The starting design is an antibody Fv whose heavy and light chains both rest against a largely helical surface of bovine active breakpoint cluster region-related protein (ABR).

Target sequence: VKISVVTKRERSKVPYIVRQCVEEVEKRGIEEVGIYRISGVATDIQALKAVFDANNKDILLMLSDMDINAIAGTLKLYFRELPEPLLTDRLYPAFMEGIALSDPAAKENCMMHLLRSLPDPNLITFLFLLEHLKRVAEKEPVNKMSLHNLATVFGPTLLRPSEVESKAHLTSAADIWSHDVMAQVQVLLYYLQHPPISF

Starting design: VH: EVQLVQSGGGLVKPGGSLRLSCAASGFTFSSYYMNWVRQAPGKGLEWVSYISYRGSYTDYADSVKGRFTISRDNAKNSLYLQMNSLRAEDTAVYYCARELTPSGYEEAFDIWGQGTMVTVSS VL: DIQMTQSPSSVSASIGDRVTITCRASQSIFSYLNWYQQKPGKAPKLLIYAASSLQSGVPSRFSGSGSGTYFTLTISSLQAEDFAVYFCQQYYSIPFTFGGGTKVDIK

Modelled complex:
Amino acid sequence: VKISVVTKRERSKVPYIVRQCVEEVEKRGIEEVGIYRISGVATDIQALKAVFDANNKDILLMLSDMDINAIAGTLKLYFRELPEPLLTDRLYPAFMEGIALSDPAAKENCMMHLLRSLPDPNLITFLFLLEHLKRVAEKEPVNKMSLHNLATVFGPTLLRPSEVESKAHLTSAADIWSHDVMAQVQVLLYYLQHPPISF
Amino acid sequence: EVQLVQSGGGLVKPGGSLRLSCAASGFTFSSYYMNWVRQAPGKGLEWVSYISYRGSYTDYADSVKGRFTISRDNAKNSLYLQMNSLRAEDTAVYYCARELTPSGYEEAFDIWGQGTMVTVSS
Amino acid sequence: DIQMTQSPSSVSASIGDRVTITCRASQSIFSYLNWYQQKPGKAPKLLIYAASSLQSGVPSRFSGSGSGTYFTLTISSLQAEDFAVYFCQQYYSIPFTFGGGTKVDIK
């Protein structure tokens, strides 16, 4: 289900699954070594996602007792399973072109303009996640997660080509995959290093 | 200086309409969700509505849904509330308010307009 | 909707007194709670966000605590300018709901 449908149905600016997972990581995952990099138990992740999908009253108890890596994994799974990536597949070519610009002023103008082109639910959810990832990276001496580590985890998850675009590149996938993955990481890293104050 | 300056209130008969305005200055208006909050005389605060960055998403308190429309014009740094089918219970001071952060992580209202009185009376 | 219940509805206290205002939520709101001060004829002023974070420019005699369903605002040493009505507000879910208010009168 598209993020814009979820936020409208929930009467929420940011999907509850995103807000709740981030809140729990903020409370007890900030000092977890390898948070977001270490995989949680798959059955725990699926169980938690099912409770969120059902809007079950037991969610608060489950969050408090769940392994924090499973909570982090649930957040990653949510973004990976979106029918359209958070930064949208429509804007994917524009993000790839924007990050490749060599002039810093032109790059900043382009990258901020791309944010303005996102649907509002996508944008506020991205900013919400971005602020959280920044706070995680501030604790790198303890959790061992740099901005670059977090961009590596989340970049390809949040920014992906469409299925049509992916199929168009199958014959040279190795080179295109390596280049695209590096650029996807660089897009998220750019915003982590240049947090948007104005867009 | 960061501020919100309101206008457009007044006296109106039941069933009438009014449009409230809120002009922003001193900050990048288009980067913030904006809200309306009202306060009936001698009563507490009631959240009325919010509007997203570009205005594509809105939500309303049940008591005003279908009658009030929030809108914004980012080129003019202005927020609006169109109030139709007004009732006596809509009588209140109406405040516009800015959310604390663009990310919505802290959805506190840190900047408020001065308030505009709306009186709905025969 | 999440109901926010404030107590007491009013309190009279002397300058220098410690004043504590409480706010209860009908369900857990984690730490998504704000406190506002409102003086007669004025717009509300944000004091505390995220249950315990002091807004810039707010005197340190104000503090907030709590999580889940029970929250407090404390004025450690009441000053003359603290005569006002105080509101809590949850921002966990829309609609954002406010407590009924606590009027603080200076003797």
């Amino acid at each position: 289900v598209k993020i814009s449908v979820v936020t409208k149905r929930e009467r929420s600016k940011v999907p509850y699954i995103v807000r709740q997972c981030v809140e729990e990581v903020e409370k007890r995952g900030i000092e977890e070594v390898g948070i977001y990099r270490i995989s949680g138990v798959a059955t725990d992740i699926q169980a938690l996602k099912a409770v969120f999908d059902a809007n079950n009253k037991d969610i608060l108890l489950m969050l408090s007792d769940m392994d924090i890596n499973a909570i982090a994994g649930t957040l990653k799974l949510y973004f990976r399973e979106l029918p359209e990536p958070l930064l949208t597949d429509r804007l994917y070519p524009a993000f790839m072109e924007g990050i490749a610009l060599s002039d810093p002023a032109a790059k900043e103008n382009c990258m901020m303009h791309l944010l303005r082109s996102l649907p509002d639910p996508n944008l506020i959810t991205f900013l919400f996640l971005l602020e959280h990832l920044k706070r995680v990276a501030e604790k790198e001496p303890v959790n061992k997660m740099s901005l670059h580590n977090l961009a590596t985890v989340f970049g390809p998850t949040l920014l992906r080509p469409s299925e049509v675009e992916s199929k168009a590149h199958l014959t040279s996938a190795a080179d295109i995959w390596s280049h695209d993955v590096m650029a996807q990481v660089q897009v998220l890293l750019y915003y982590l290093q240049h947090p948007p104050i104005s867009f | 200086e960061v501020q919100l300056v309101q206008s457009g209130g007044g006296l109106v008969k039941p069933g009438g309409s009014l449009r409230l305005s809120c002009a922003a200055s001193g900050f990048t208006f288009s980067s913030y969700y904006m809200n309306w909050v009202r306060q009936a005389p001698g009563k507490g605060l009631e959240w009325v509505s919010y509007i997203s960055y570009r205005g594509s998403y809105t939500d309303y308190a049940d008591s005003v849904k279908g009658r009030f429309t929030i809108s914004r014009d980012n080129a003019k740094n202005s927020l609006y509330l169109q109030m139709n089918s007004l009732r006596a219970e809509d009588t209140a001071v109406y405040y516009c308010a800015r959310e604390l952060t663009p990310s919505g992580y802290e959805e506190a209202f840190d900047i408020w307009g001065q308030g505009t009185m709306v009186t709905v009376s025969s | 909707d999440i109901q926010m219940t404030q107590s007491p509805s009013s309190v009279s206290a002397s300058i220098g007194d410690r004043v504590t205002i409480t706010c209860r939520a009908s369900q857990s709101i984690f730490s998504y709670l704000n406190w506002y001060q409102q003086k007669p004829g004025k717009a509300p002023k944000l004091l505390i966000y995220a249950a315990s974070s002091l807004q810039s420019g707010v005197p340190s005699r104000f503090s907030g605590s709590g999580s889940g369903t029970y929250f407090t605002l404390t004025i450690s040493s009441l000053q003359a300018e603290d005569f006002a009505v105080y509101f809590c507000q949850q921002y966990y879910s829309i609609p954002f709901t406010f407590g009924g208010g606590t009027k603080v009168d200076i003797k």

All structures are computed, as is every judgement of whether a change raises, lowers or preserves binding; nothing is measured. Numbering runs sequentially along each chain, not by an antibody scheme, and binder residues are labelled heavy or light.

CDR-H2 gathers around target D120, which accepts hydrogen bonds from heavy S52, heavy S56 and the loop's backbone, and forms a salt bridge with heavy R54. Beside them, heavy Y53 lies against target L123, I124 and F199, while CDR-H1 meets the end of the target chain at S198 and F199. Acidic heavy-chain residues pair with target R11 and K13, and CDR-H3 reaches target L127, F128 and R135. The light chain covers the target helix bearing Y16, R19, Q20 and E23. Each mutant is compared with the baseline, the best design up to that point.

Judged against the starting baseline, heavy S31->T confers greatly diminished predicted binding. The serine, in CDR-H1, sits against target F199 and hydrogen-bonds to its backbone. Threonine keeps the hydroxyl but adds a methyl group on the beta carbon, which may crowd this close contact or turn the hydroxyl away. The mutant cannot be placed reliably on the target, so that explanation is an inference from the serine's position. Serine stays.

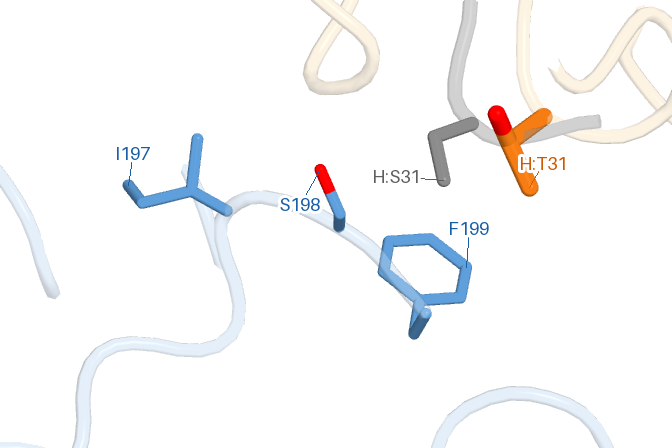
Heavy S31->T, with the old side chain in gray, the new one in orange, and target I197, S198 and F199 in blue. Dashes in these pictures mark polar contacts in a single prediction; the description keeps to bonds found in a majority of the models.

After heavy S56->E + heavy Y57->N, the binder is expected to lose affinity relative to the baseline. Heavy S56 donates a hydrogen bond to target D120, and heavy Y57 lies across target S4, D120 and P121. The mutant adopts a different pose, in which the glutamate has no lasting partner and the asparagine only grazes target R9. CDR-H2 gives up a donor and an aromatic surface together, so their shares of the loss cannot be separated. Neither change is kept.

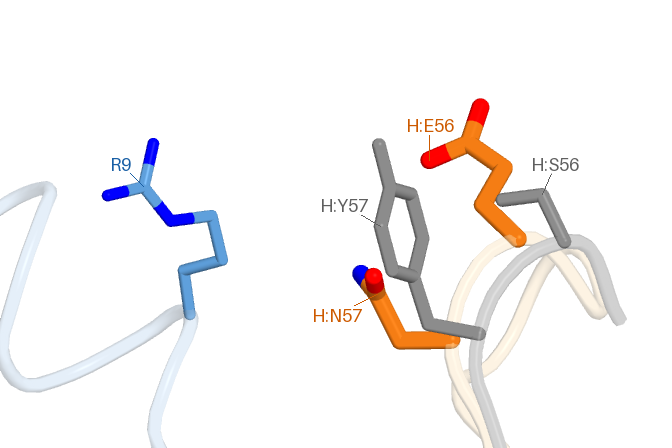
Heavy S56->E + heavy Y57->N beside target R9, with the old binder laid onto the new pose.

With heavy Y53->H, predicted binding worsens sharply. The tyrosine contacts target D120, L123, I124 and F199, and its backbone hydrogen-bonds to that same aspartate. Histidine is smaller and more polar, and probably covers the nonpolar part of this patch poorly. No dependable pose emerges for the mutant, and the baseline stands.

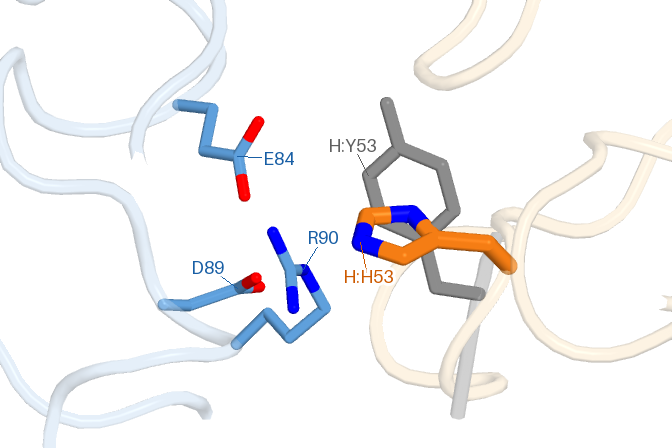
Heavy Y53->H, with the old binder laid onto the new pose and target E84, D89 and R90 drawn.

The binder carrying heavy S56->E + heavy Y57->D underperforms the baseline by a wide margin in modelled binding. Again the pose shifts. The aspartate replaces the tyrosine's contacts with a salt bridge to target K2, a hydrogen bond to target S4 and packing against target P119. The glutamate, however, puts negative charge near target D120, where serine offered a hydrogen bond. Two added carboxylates seem ill suited to a loop that recognizes a carboxylate, and both changes are dropped.

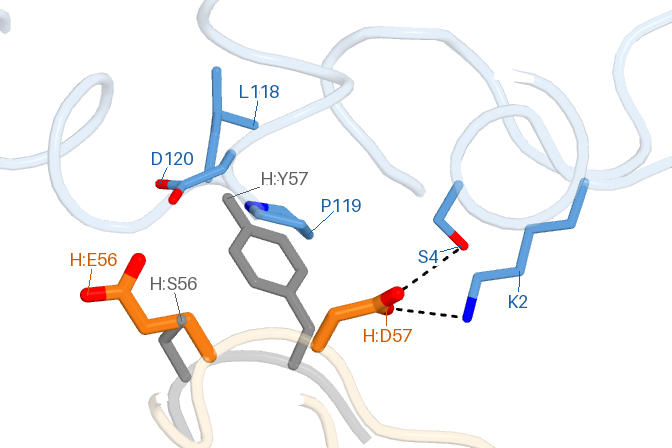
Heavy S56->E + heavy Y57->D among target K2, S4, L118, P119 and D120, with the old binder laid onto the new pose.

Relative to the baseline, heavy S56->E + heavy E107->H confers much weaker computed binding. The pair removes the serine's hydrogen bond to target D120 and an acidic CDR-H3 side chain lying against target K13. The mutant's placement is too uncertain to assign new contacts, and it is set aside. All three double mutants share glutamate at heavy 56, which makes it a reasonable suspect, although it is never tested alone.

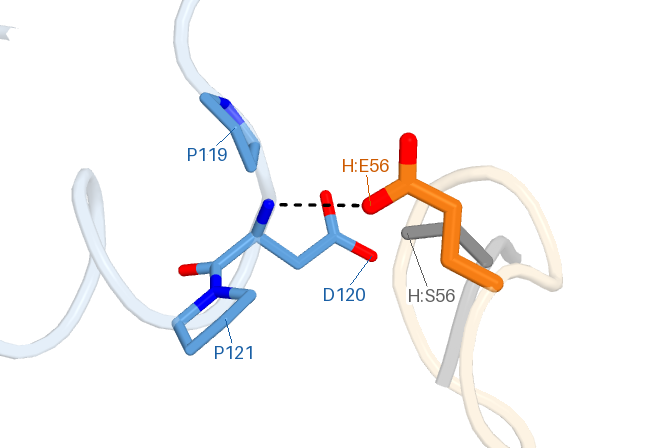
The heavy S56->E change of this pair, near target P119, D120 and P121.

After heavy E106->H, the binder shows a predicted gain in affinity over the baseline. Neither glutamate nor histidine at this CDR-H3 position keeps a steady hold on the target; the new contact appears elsewhere, between light Y32 and target R19. Removing a negative charge may alter the loop's shape or its electrostatic surroundings, but the contacts do not establish a cause. Heavy H106 is carried forward into the new baseline.

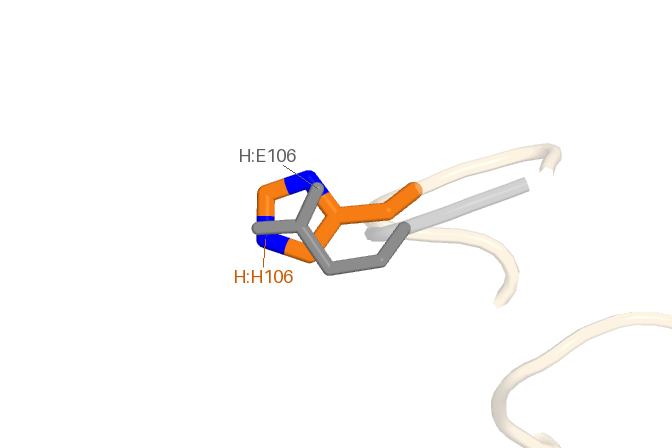
Heavy E106->H, with no target residue near enough to be drawn.

With light F30->G, predicted binding holds about level. In the baseline, this CDR-L1 phenylalanine leans on target Q20 and L60, whereas glycine merely brushes target E23. Contacts also shift across the interface: heavy S31 and Y53 release target F199, heavy F27 and Y32 take it up, and heavy S31 meets target I197. The phenyl ring appears dispensable, but glycine offers no advantage and is not adopted.

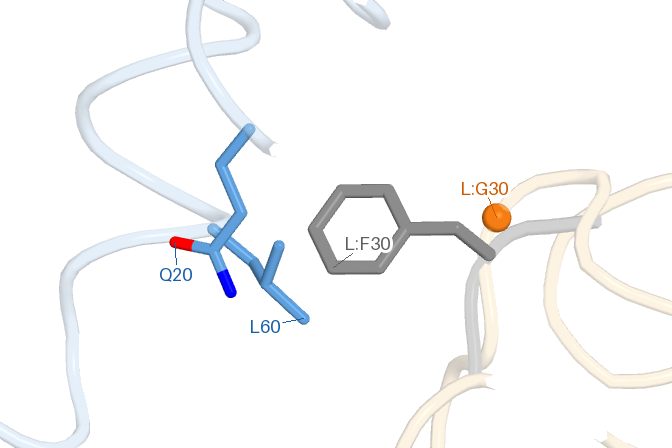
Light F30->G beside target Q20 and L60.

The mutant carrying heavy Y105->E slightly underperforms the baseline in computed binding. In the current baseline, this CDR-H3 tyrosine rests on target F128. Glutamate keeps that contact and forms a salt bridge with target R135, but also presses against the like charge of target E131. Elsewhere, heavy R54 loses its hydrogen bond to the target R116 backbone, and light F30 and Y32 lose packing against target Q20 and R19, respectively. Repulsion and these losses may together outweigh the new ion pair. Tyrosine is retained.

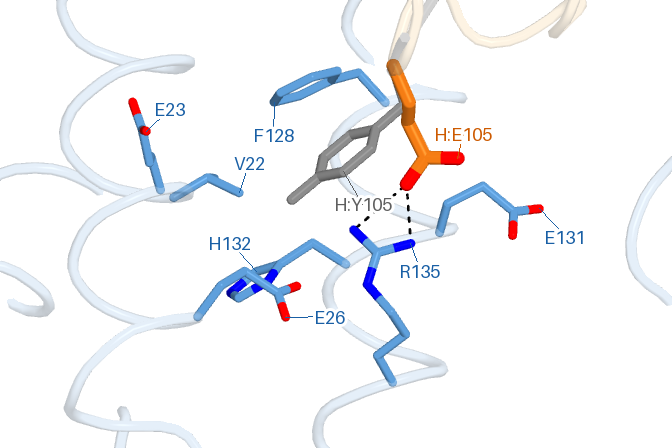
Heavy Y105->E among target V22, E23, E26, F128, E131, H132 and R135.

Judged against the baseline, light F30->S confers improved predicted binding. The ring's packing against target Q20 and L60 gives way to glancing contacts with target E23, K27 and L60, and light Y92 now settles against that leucine. Since glycine brings no gain, removing bulk is unlikely to be the whole explanation. A small hydroxyl side chain may suit the charged neighbours while leaving the loop less flexible than glycine would. Light S30 joins heavy H106 in the baseline.

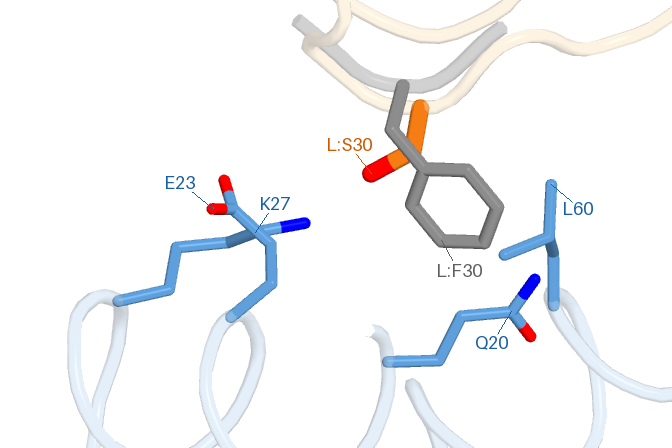
Light F30->S beside target Q20, E23, K27 and L60.

After light F96->Y, the binder is expected to show roughly the same affinity as the baseline. The CDR-L3 phenylalanine only just reaches target K13, and tyrosine's hydroxyl makes a hydrogen bond to it. Heavy Y57 meanwhile trades target P121 for target T7 and K8, heavy T28 loses packing against target S198, and heavy Y105 loses a hydrogen bond to target R135. Any new hydrogen bond must repay the cost of displacing water, which may be why this one brings no net benefit. The baseline is unchanged.

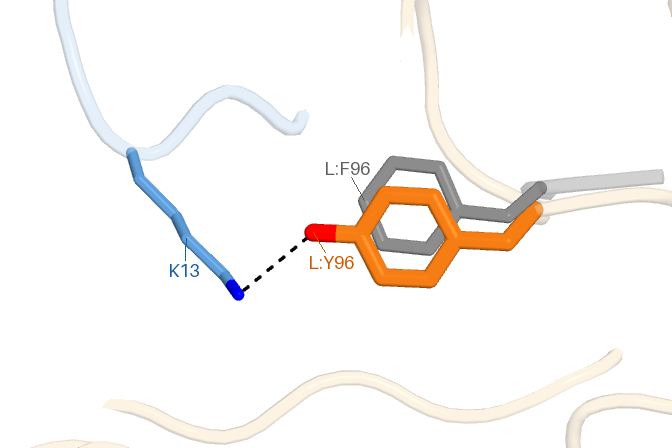
Light F96->Y next to target K13.

With light F96->A, modelled binding worsens slightly. Alanine loses even the marginal contact with target K13, and CDR-H3 redistributes its contacts. Heavy E99 and Y105 pack against that lysine, the heavy G104 backbone replaces heavy S103 in bonding to target E131, and heavy P102 and S103 leave target F199 and L127, respectively. The ring may therefore help support the neighbouring loop. Phenylalanine stays.

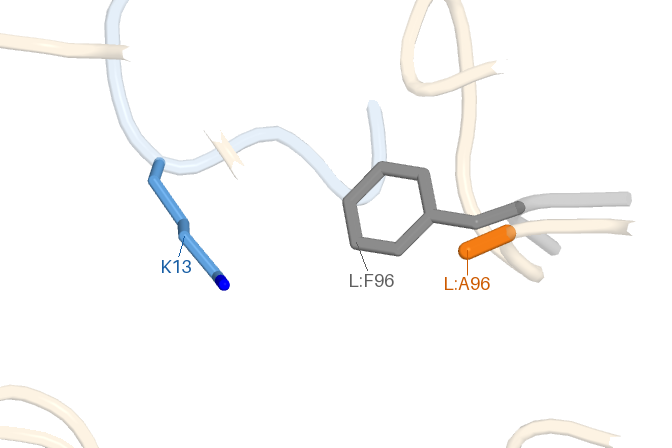
Light F96->A next to target K13.

The binder carrying light F96->W about matches the baseline in predicted binding. The larger ring makes fuller contact with target K13, but heavy E107 loses its packing and salt bridge there. Light S30 gains a hydrogen bond to target E23, light Y32 bonds to target R19 and E23, and light Y92 parts from target L60. Gains and losses appear to cancel, and the change is not kept. All three aromatic residues serve about equally at this position.

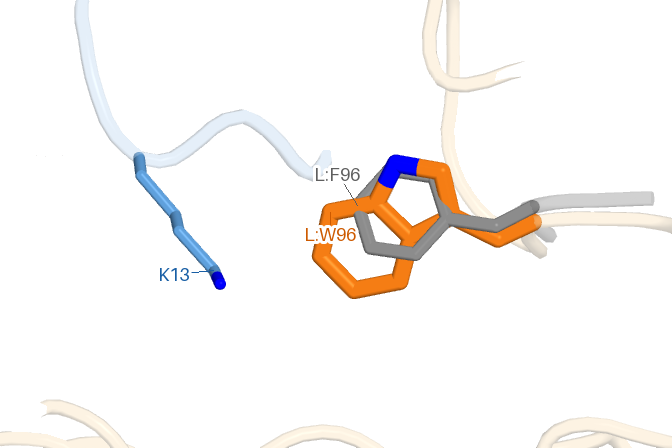
Light F96->W next to target K13.

Compared with the baseline, heavy S30->Q confers slightly improved computed binding. This CDR-H1 serine scarcely reaches target F199, while the longer glutamine lies against it and hydrogen-bonds to its backbone. Added reach with a polar tip plausibly explains the small gain, although light S30 also acquires a hydrogen bond to target E23 and light Y92 loses contact with target L60. Heavy Q30 enters the baseline.

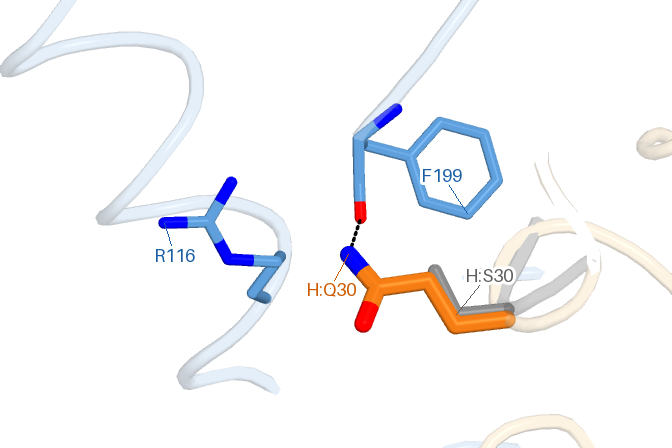
Heavy S30->Q beside target R116 and F199.

After heavy Y53->W, the binder shows a large predicted loss in affinity relative to the baseline. Tyrosine fits against target D120, L123, I124 and F199, but the tryptophan mutant yields no trustworthy arrangement of the complex. The indole may be too bulky for this space. Since the smaller histidine also fares badly, the site seems to need more than an aromatic ring, probably tyrosine's particular size and shape. Tyrosine remains.

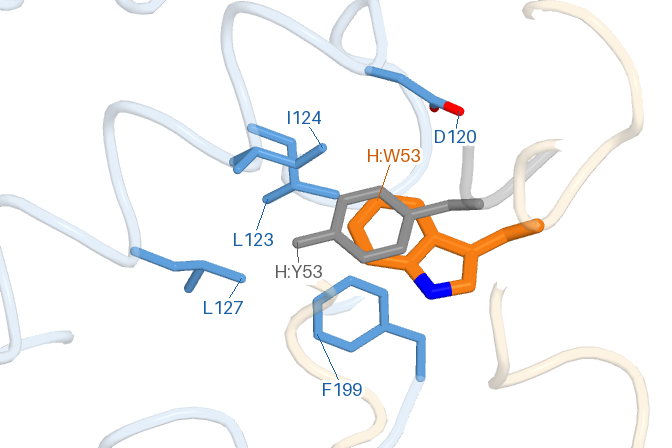
Heavy Y53->W among target D120, L123, I124, L127 and F199.

The best design of the series carries heavy S30->Q + heavy E106->H + light F30->S, and its predicted binding is far better than that of the starting design. Its interface is modelled with confidence.

Final design: VH: EVQLVQSGGGLVKPGGSLRLSCAASGFTFQSYYMNWVRQAPGKGLEWVSYISYRGSYTDYADSVKGRFTISRDNAKNSLYLQMNSLRAEDTAVYYCARELTPSGYHEAFDIWGQGTMVTVSS VL: DIQMTQSPSSVSASIGDRVTITCRASQSISSYLNWYQQKPGKAPKLLIYAASSLQSGVPSRFSGSGSGTYFTLTISSLQAEDFAVYFCQQYYSIPFTFGGGTKVDIK

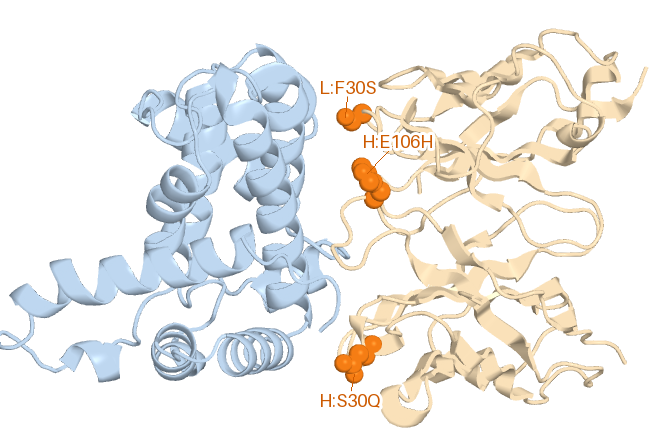
The whole final complex, with the target in pale blue, the binder in pale orange, and the changed side chains heavy Q30, heavy H106 and light S30 as orange spheres.

The predictions favor a binder whose CDR-H2 surrounds target D120 with hydrogen-bond donors and positive charge, supplied here by heavy S52, R54 and S56. They favor tyrosine at heavy 53 for the adjoining nonpolar patch, with heavy Y57 left in place against target S4 and P121. At target F199, they prefer a small, unbranched serine at heavy 31 and, more modestly, the longer glutamine at heavy 30.

Around this core, the best model keeps heavy D59 and D62 paired with target R11, and heavy E99 and E107 with target K13, though none of these pairings is tested alone. Tyrosine is mildly preferred to glutamate at heavy 105, and histidine is preferred to glutamate at heavy 106 for reasons the contacts leave open. Light 30 does best as serine, which in the final model hydrogen-bonds to target E23 and K27, and light 96 accepts any of the aromatic rings tried.

The predictions argue most strongly against histidine or tryptophan at heavy 53, threonine at heavy 31, and combinations that bring acidic side chains to the loop facing target D120. They also caution against valuing a new salt bridge or hydrogen bond without weighing the nearby charges and the contacts lost along with it.